# Mutating a minibinder against deoxyuridine 5'-triphosphate nucleotidohydrolase

A leucine on a short helix was the landmark of this site on the target, deoxyuridine 5'-triphosphate nucleotidohydrolase. Both helices of the starting design, a 70-residue minibinder, set side chains against it. All structures and binding outcomes described here were computed from modelled complexes, and none was measured.

Target sequence: METLRVRVRRGVEASDLPLPEPASEHASGADLRSSEAGILQPGEIRAFGTGLSVEIPPGYEFQVRPRSGLALKSGVTVLNTPGTIDADYRGEIRVILYNASRVPFEVRRGDRVAQLVLAPVVRALWDEAECLEETSRQEGGFGSTGVR

Starting design: GNGLTPAETKAGIEEFEREFEERTFRLMAEVRQRFRDSGPEGEPAMIEAQKAAADSVLEELMPRYAPVSQ

Structure prediction before any mutation:
């Protein structure tokens, strides 16, 4: 597994919380913990702070993704998934949770509420064409070919 | 009961997570594209669209993975 150094600043509100760690030895995402406590009522959306700010190297981004099993077990998800953190963002990483269930969900300080995934960013340079080559999957049957 | 639902197995949980992420990522991208020029005043409408997207994915998937027993 490739690794990349990412500078991280930990605020006072998270000084006693561990930095994000992989959920298992081979996990691609790292567990992201809330620095705040709160009860997320049914249908409620609330942003939870993490106390973390990062300096992502150019060419990469962090994504805030749903924590494994949370949606299935509790009906709670990260609303803006994937929550993209661009390389020039220096603000606090926040997790926007949505409780789509009918029961209150308690977030305790230090609970793992999301996962943080480092991903390379590839920017497209457009090469406009009049028609595209067909593939074996065929979109909606036969597409139009170039007409001048 | 005597048979496990997909939510009660490792394989079922992993498949749910893959489908849930795939569908929500796609729908959230569509919502962000729809509201890309809205500015701060459009944020409440975008948030409601995001809630609807999450709700629709859960409504579609939950019965398949964690059916309610009578």

That leucine, target L72, was surrounded by binder A7, I13 and F16 from the first helix and M62 from the second. Further along the first helix, binder F20 lay against target A71 and T77, while binder F25 and M28 reached the loop holding target T81. On the second helix, binder K51, A54 and D55 gathered around target Y98.

## 1. M28Y

With M28Y, the binder ended up with worse predicted binding. Binder M28, on the first helix, had rested against target T81, and the tyrosine candidate could not be placed with confidence. A rigid ring may have fitted this loop less readily than a flexible methionine. The starting design was kept.

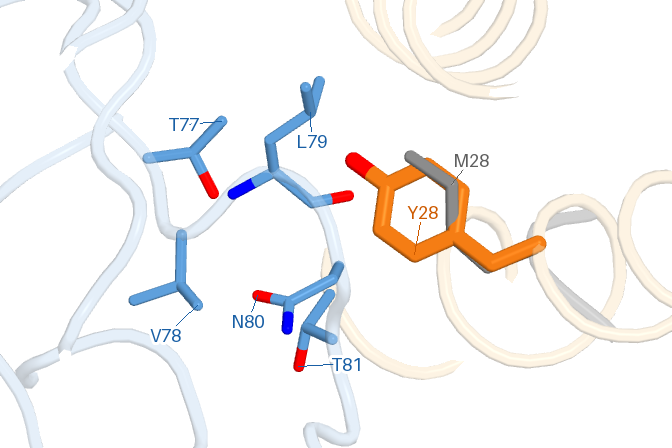
M28Y laid onto the earlier design's pose, with the old side chain in gray, the new one in orange and target T77, V78, L79, N80 and T81 in blue. Throughout, dashed lines are the polar contacts of just the one model drawn; the discussion ignores those that don't recur across predictions.

## 2. Q50L

Once Q50L was made, the modelled interaction with the target was undermined. Binder Q50, on the second helix, had leaned on target L79. Pairing two leucines is chemically plausible, but no reliable complex emerged to show why it failed here. Glutamine stayed.

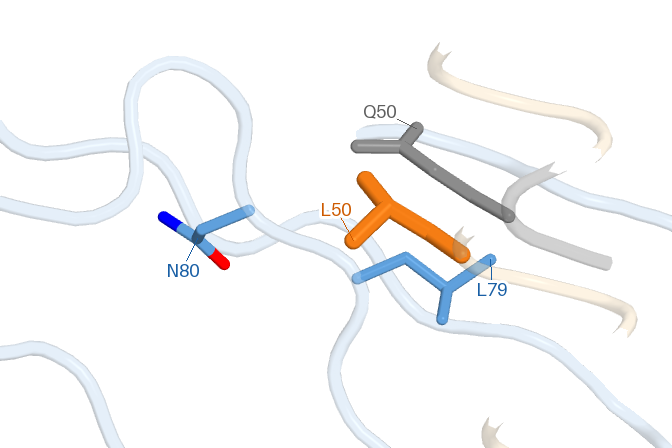
Q50L beside target L79 and N80.

## 3. F25W

The F25W candidate showed reduced predicted binding and was dropped. Binder F25, on the first helix, had covered target R65, T81 and P82. With tryptophan the binder's position became uncertain, perhaps because the larger ring did not fit the space between the arginine and the loop.

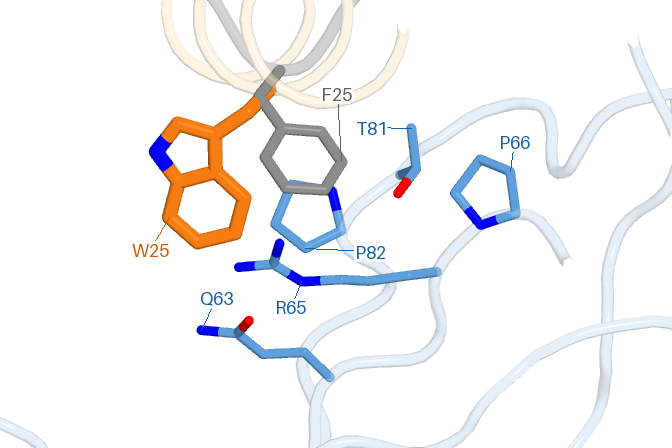
F25W with target Q63, R65, P66, T81 and P82.

## 4. M28I

M28I was evaluated for its effect on binding, and the prediction was unfavorable. No dependable arrangement replaced the one in which the methionine met target T81. Isoleucine is also hydrophobic, but it is shorter and branches next to the backbone, which may have cost reach or helix stability. The mutation was discarded.

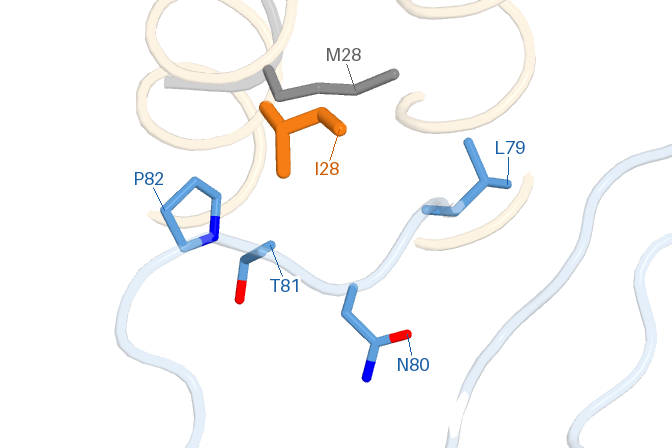
M28I near target L79, N80, T81 and P82.

## 5. L61N

With L61N, the modelled complex seemed more loosely bound. Binder L61, on the second helix, had made no lasting contact with the target, yet the candidate lacked a well-defined binding mode. Asparagine is polar and a poor helix former, so it may have disturbed the binder's own fold. Leucine was retained.

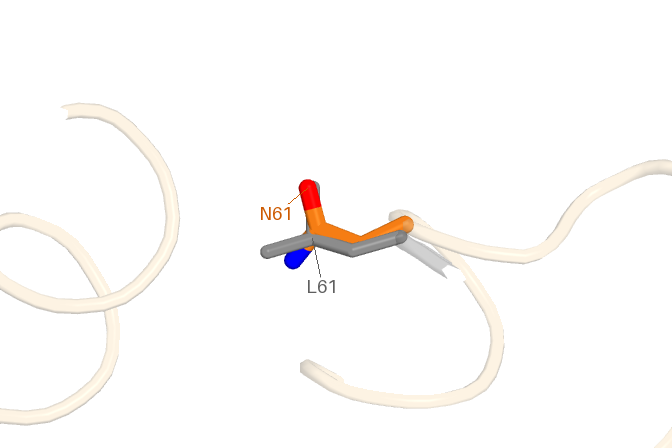
L61N laid onto the earlier design's pose, with no target residue close enough to be drawn.

## 6. A66L

As for A66L, the binder was predicted to bind worse. Binder A66, late in the second helix, had only grazed target L72. A longer side chain could in principle have extended that contact, but the resulting model was too uncertain to show any new packing. Alanine stayed.

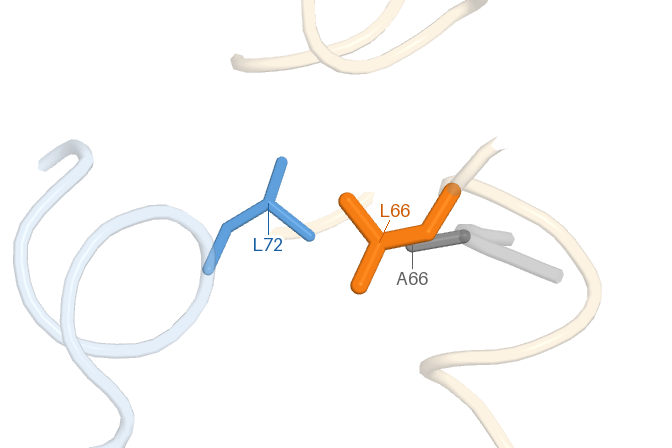
A66L and target L72.

## 7. A7I

Once A7I was introduced, the predicted interaction weakened. Binder A7, early in the first helix, had sat against target L72, whereas the isoleucine candidate found no convincing placement. The spot may have had room only for a small side chain, and the mutation was set aside.

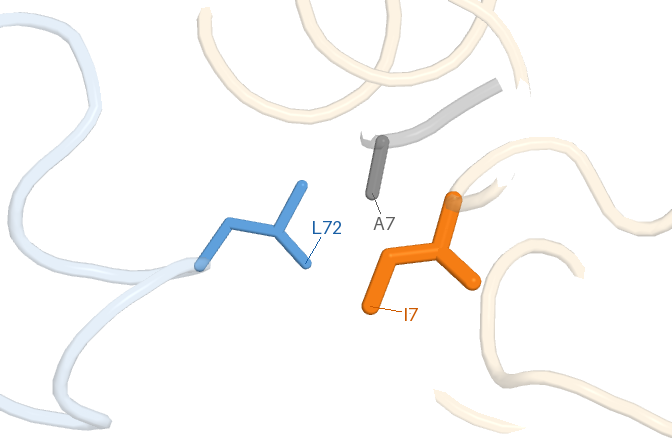
A7I beside target L72.

## 8. F20V

The F20V candidate showed reduced binding in the prediction. The ring of binder F20, on the first helix, had spanned target A71 in the helix and T77 in the neighboring strand. Valine was probably too short to do the same, although the complex was too poorly defined to confirm it. Phenylalanine was kept.

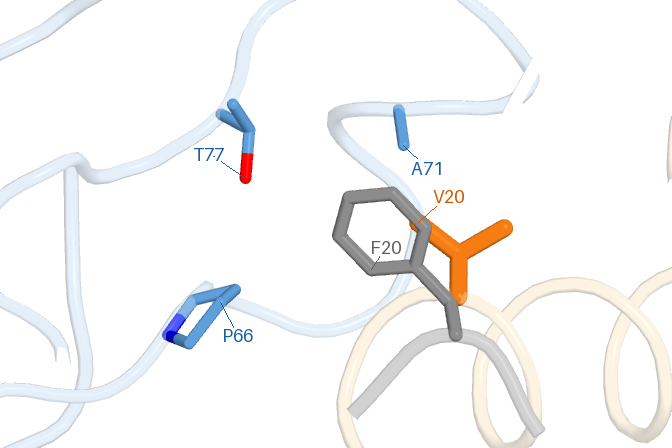
F20V with target P66, A71 and T77.

## 9. M28F

M28F was assessed next, and its computed effect on binding was unfavorable. Replacing the methionine beside target T81 again left the binder without a trustworthy placement. Phenylalanine lacks tyrosine's hydroxyl, so that polar group was unlikely to be the sole problem with M28Y. Methionine remained.

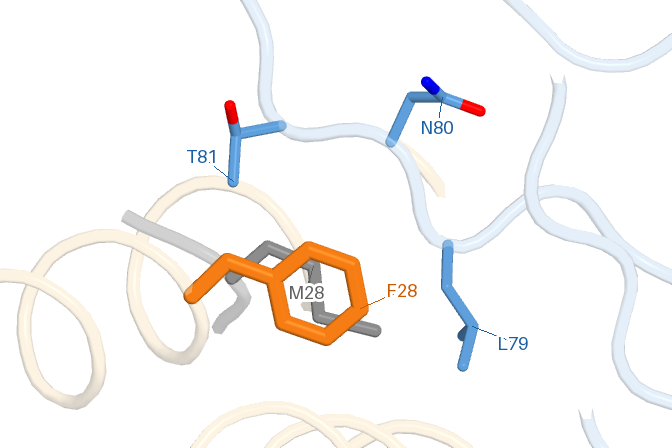
M28F near target L79, N80 and T81.

## 10. Y65M

With Y65M, the predicted complex seemed less tightly held. Binder Y65, on the second helix, had only brushed target L72, and the methionine candidate could not be positioned reliably. So light a contact did not readily explain the loss. The starting design was still the best design so far.

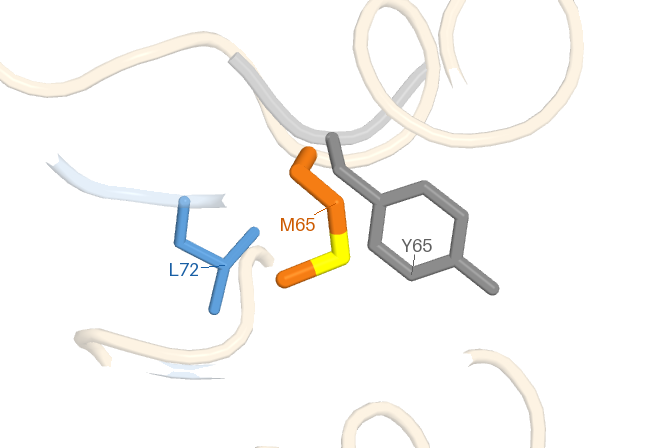
Y65M and target L72.

## 11. E60V

As for E60V, the binder ended up with far better predicted binding. Neither glutamate nor valine at this second-helix position kept a steady contact with the target. The differences appeared on the first helix, where binder E21 gained a salt bridge with target R65, binder R32 gained a hydrogen bond to the backbone of target P82, and binder M28 eased away from target T81.

The effect was presumably indirect. Removing a charge from an acidic binder, or adding a hydrophobic side chain, may have changed how its helices settled. E60V was carried forward.

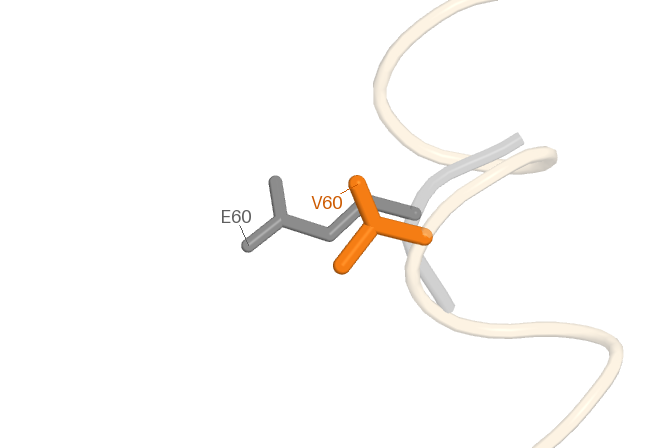
E60V, with no target residue near enough to be drawn.

## 12. F20A

Once F20A was made, the modelled interaction was severely undermined. In the best design so far, binder F20 had nestled among target P66, A71 and T77. With alanine, no credible complex formed. Together with F20V, this suggested that the patch needed a large hydrophobic side chain to cover it, and phenylalanine stayed.

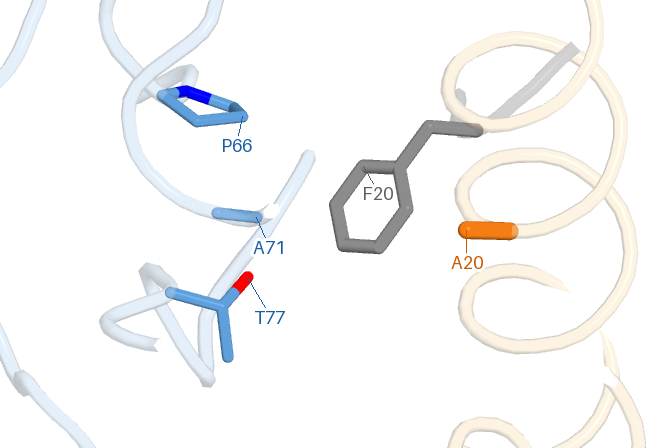
F20A with target P66, A71 and T77.

## 13. M62R

The M62R candidate showed improved predicted binding. Binder M62, on the second helix, had lain against target L72. Arginine instead hydrogen-bonded to the backbone of target L72 and K73 and rested on target G75. The end of a helix exposes carbonyl oxygens, which are natural partners for arginine.

Elsewhere, binder F16 picked up target S68 and binder L58 met target A71. Binder E17 exchanged its hydrogen bonds with target S68 and G69 for one with target Q115, and binder F20 left target T77. The gain could have come from the arginine's bonds or from this wider adjustment. M62R was carried forward with E60V.

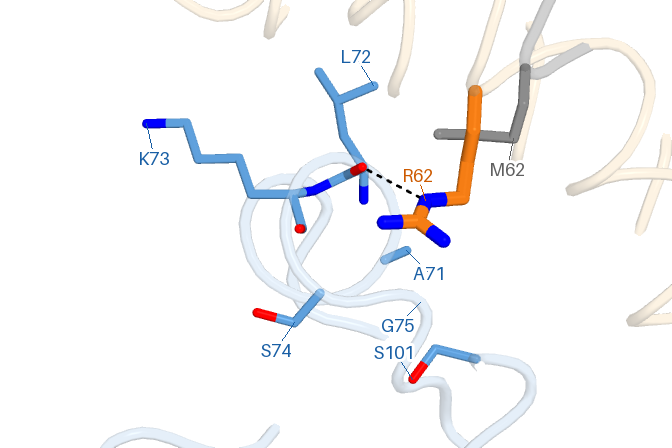
M62R with target A71, L72, K73, S74, G75 and S101.

## 14. M28L

M28L was evaluated for its effect on binding, and the prediction was strongly unfavorable. Methionine and leucine both merely skimmed target L79 and T81. Binder F20 regained target T77 and binder F16 lost target S68, but these modest shifts did not account for so large a drop. The mutation was not kept.

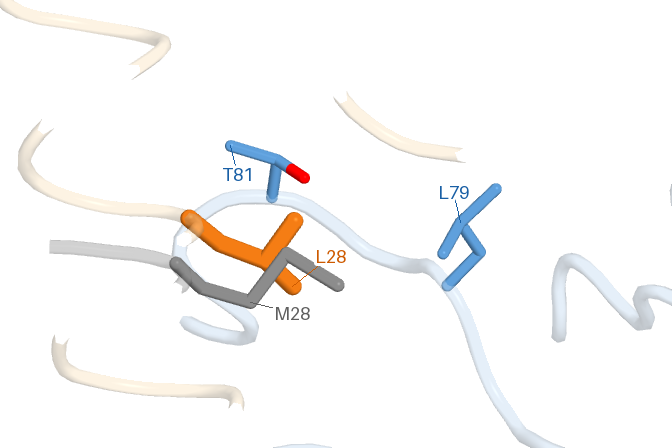
M28L beside target L79 and T81.

## 15. F16V

With F16V, the modelled complex seemed more tightly bound. Binder F16, on the first helix, had touched target S68, A71 and L72, while valine reached only L72. Its neighbors took up contacts nearby: binder E17 now lay against target L72, and binder F20 against target S68 and L72.

Several polar contacts disappeared, namely the hydrogen bonds from binder E17 to target Q115 and from binder K51 to the backbone of target G43, and the salt bridge between binder E21 and target R65. The smaller side chain may have let binder F20 seat well enough on the target helix to outweigh them. F16V joined E60V and M62R in the best design so far.

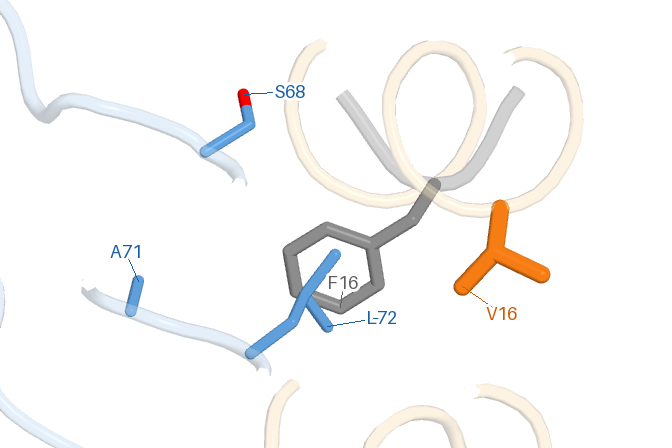
F16V with target S68, A71 and L72.

## 16. R62M

As for R62M, the binder was predicted to bind about as well as before. The restored methionine still lay against target L72 and G75, but it gave up the contact with target S74 and the hydrogen bonds to the backbone of target L72 and K73. Those bonds thus appeared dispensable once binder V16 was present, suggesting that arginine's earlier advantage depended on its surroundings. With no gain from reverting, R62 stayed.

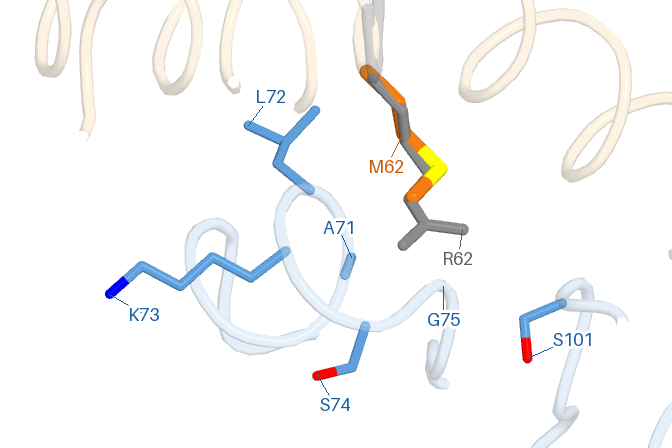
R62M with target A71, L72, K73, S74, G75 and S101.

## 17. M28L

Once M28L was made again, now alongside F16V, the predicted interaction was weakened. Leucine packed against target T81, where methionine had made only glancing contact with target L79 and T81. Closer contact did not bring a better result, and the interface left the preference for methionine unexplained. The mutation was discarded.

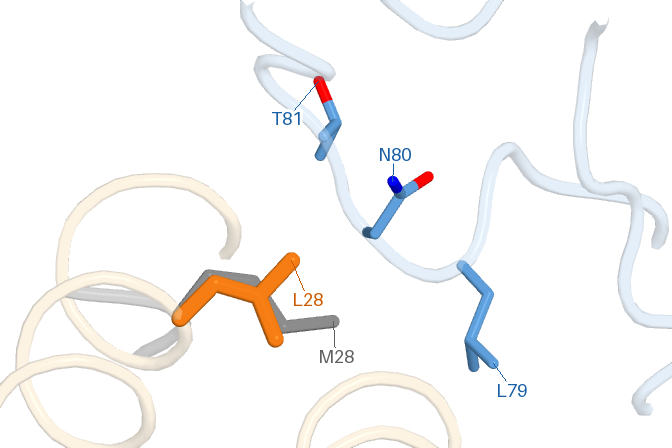
M28L near target L79, N80 and T81.

## The final design

The best design overall came from candidate 15 and carried F16V, E60V and M62R. Its predicted binding was far better than that of the starting design, and its interface was modelled with confidence.

Final sequence: GNGLTPAETKAGIEEVEREFEERTFRLMAEVRQRFRDSGPEGEPAMIEAQKAAADSVLEVLRPRYAPVSQ

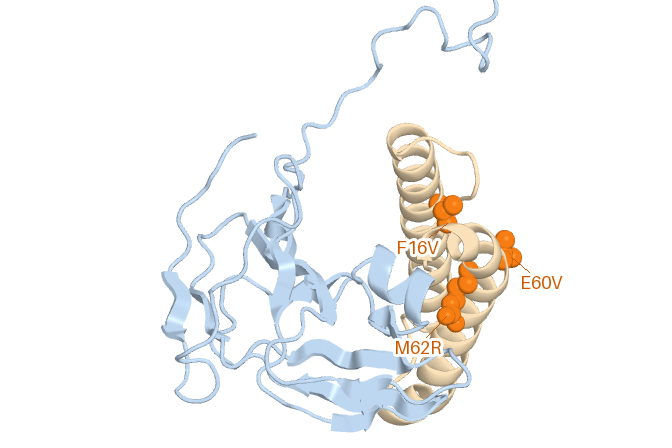
The whole final complex, with the target in pale blue, the binder in pale orange and the side chains that differ from the start as orange spheres.

## What this target wants from a binder

The predictions favored a binder that enclosed target L72 from both helices, using V16, E17 and F20 on the first and L58, R62 and Y65 on the second. Binder position 20 called for a large hydrophobic side chain, with phenylalanine covering target P66, S68, A71 and L72, whereas position 16 did better with a compact valine. At binder position 62, arginine could bond to the end of the target helix, though methionine served about equally in the final background.

The rest of the modelled interface lay along the target's strands and loops. Binder K51, A54 and D55 surrounded target Y98, with the aspartate forming a hydrogen bond, and binder R32 bonded to the backbone of target N80 and P82. None of these binder positions was varied. Binder F25, against target R65, was preferred to tryptophan, and binder Q50, against target L79, to leucine. Positions with little or no contact also mattered: valine was far better than glutamate at binder position 60, and methionine beat every replacement tried at position 28.

The predictions disfavored shrinking binder F20, putting aromatic or branched side chains at position 28, enlarging A7 or A66, and making L61N or Y65M. Warnings drawn only from the starting design were less specific, because its fit may have been marginal enough for many kinds of change to upset it. Overall, the predictions favored well-matched side-chain sizes around the target's L72 helix, even at the cost of some polar contacts.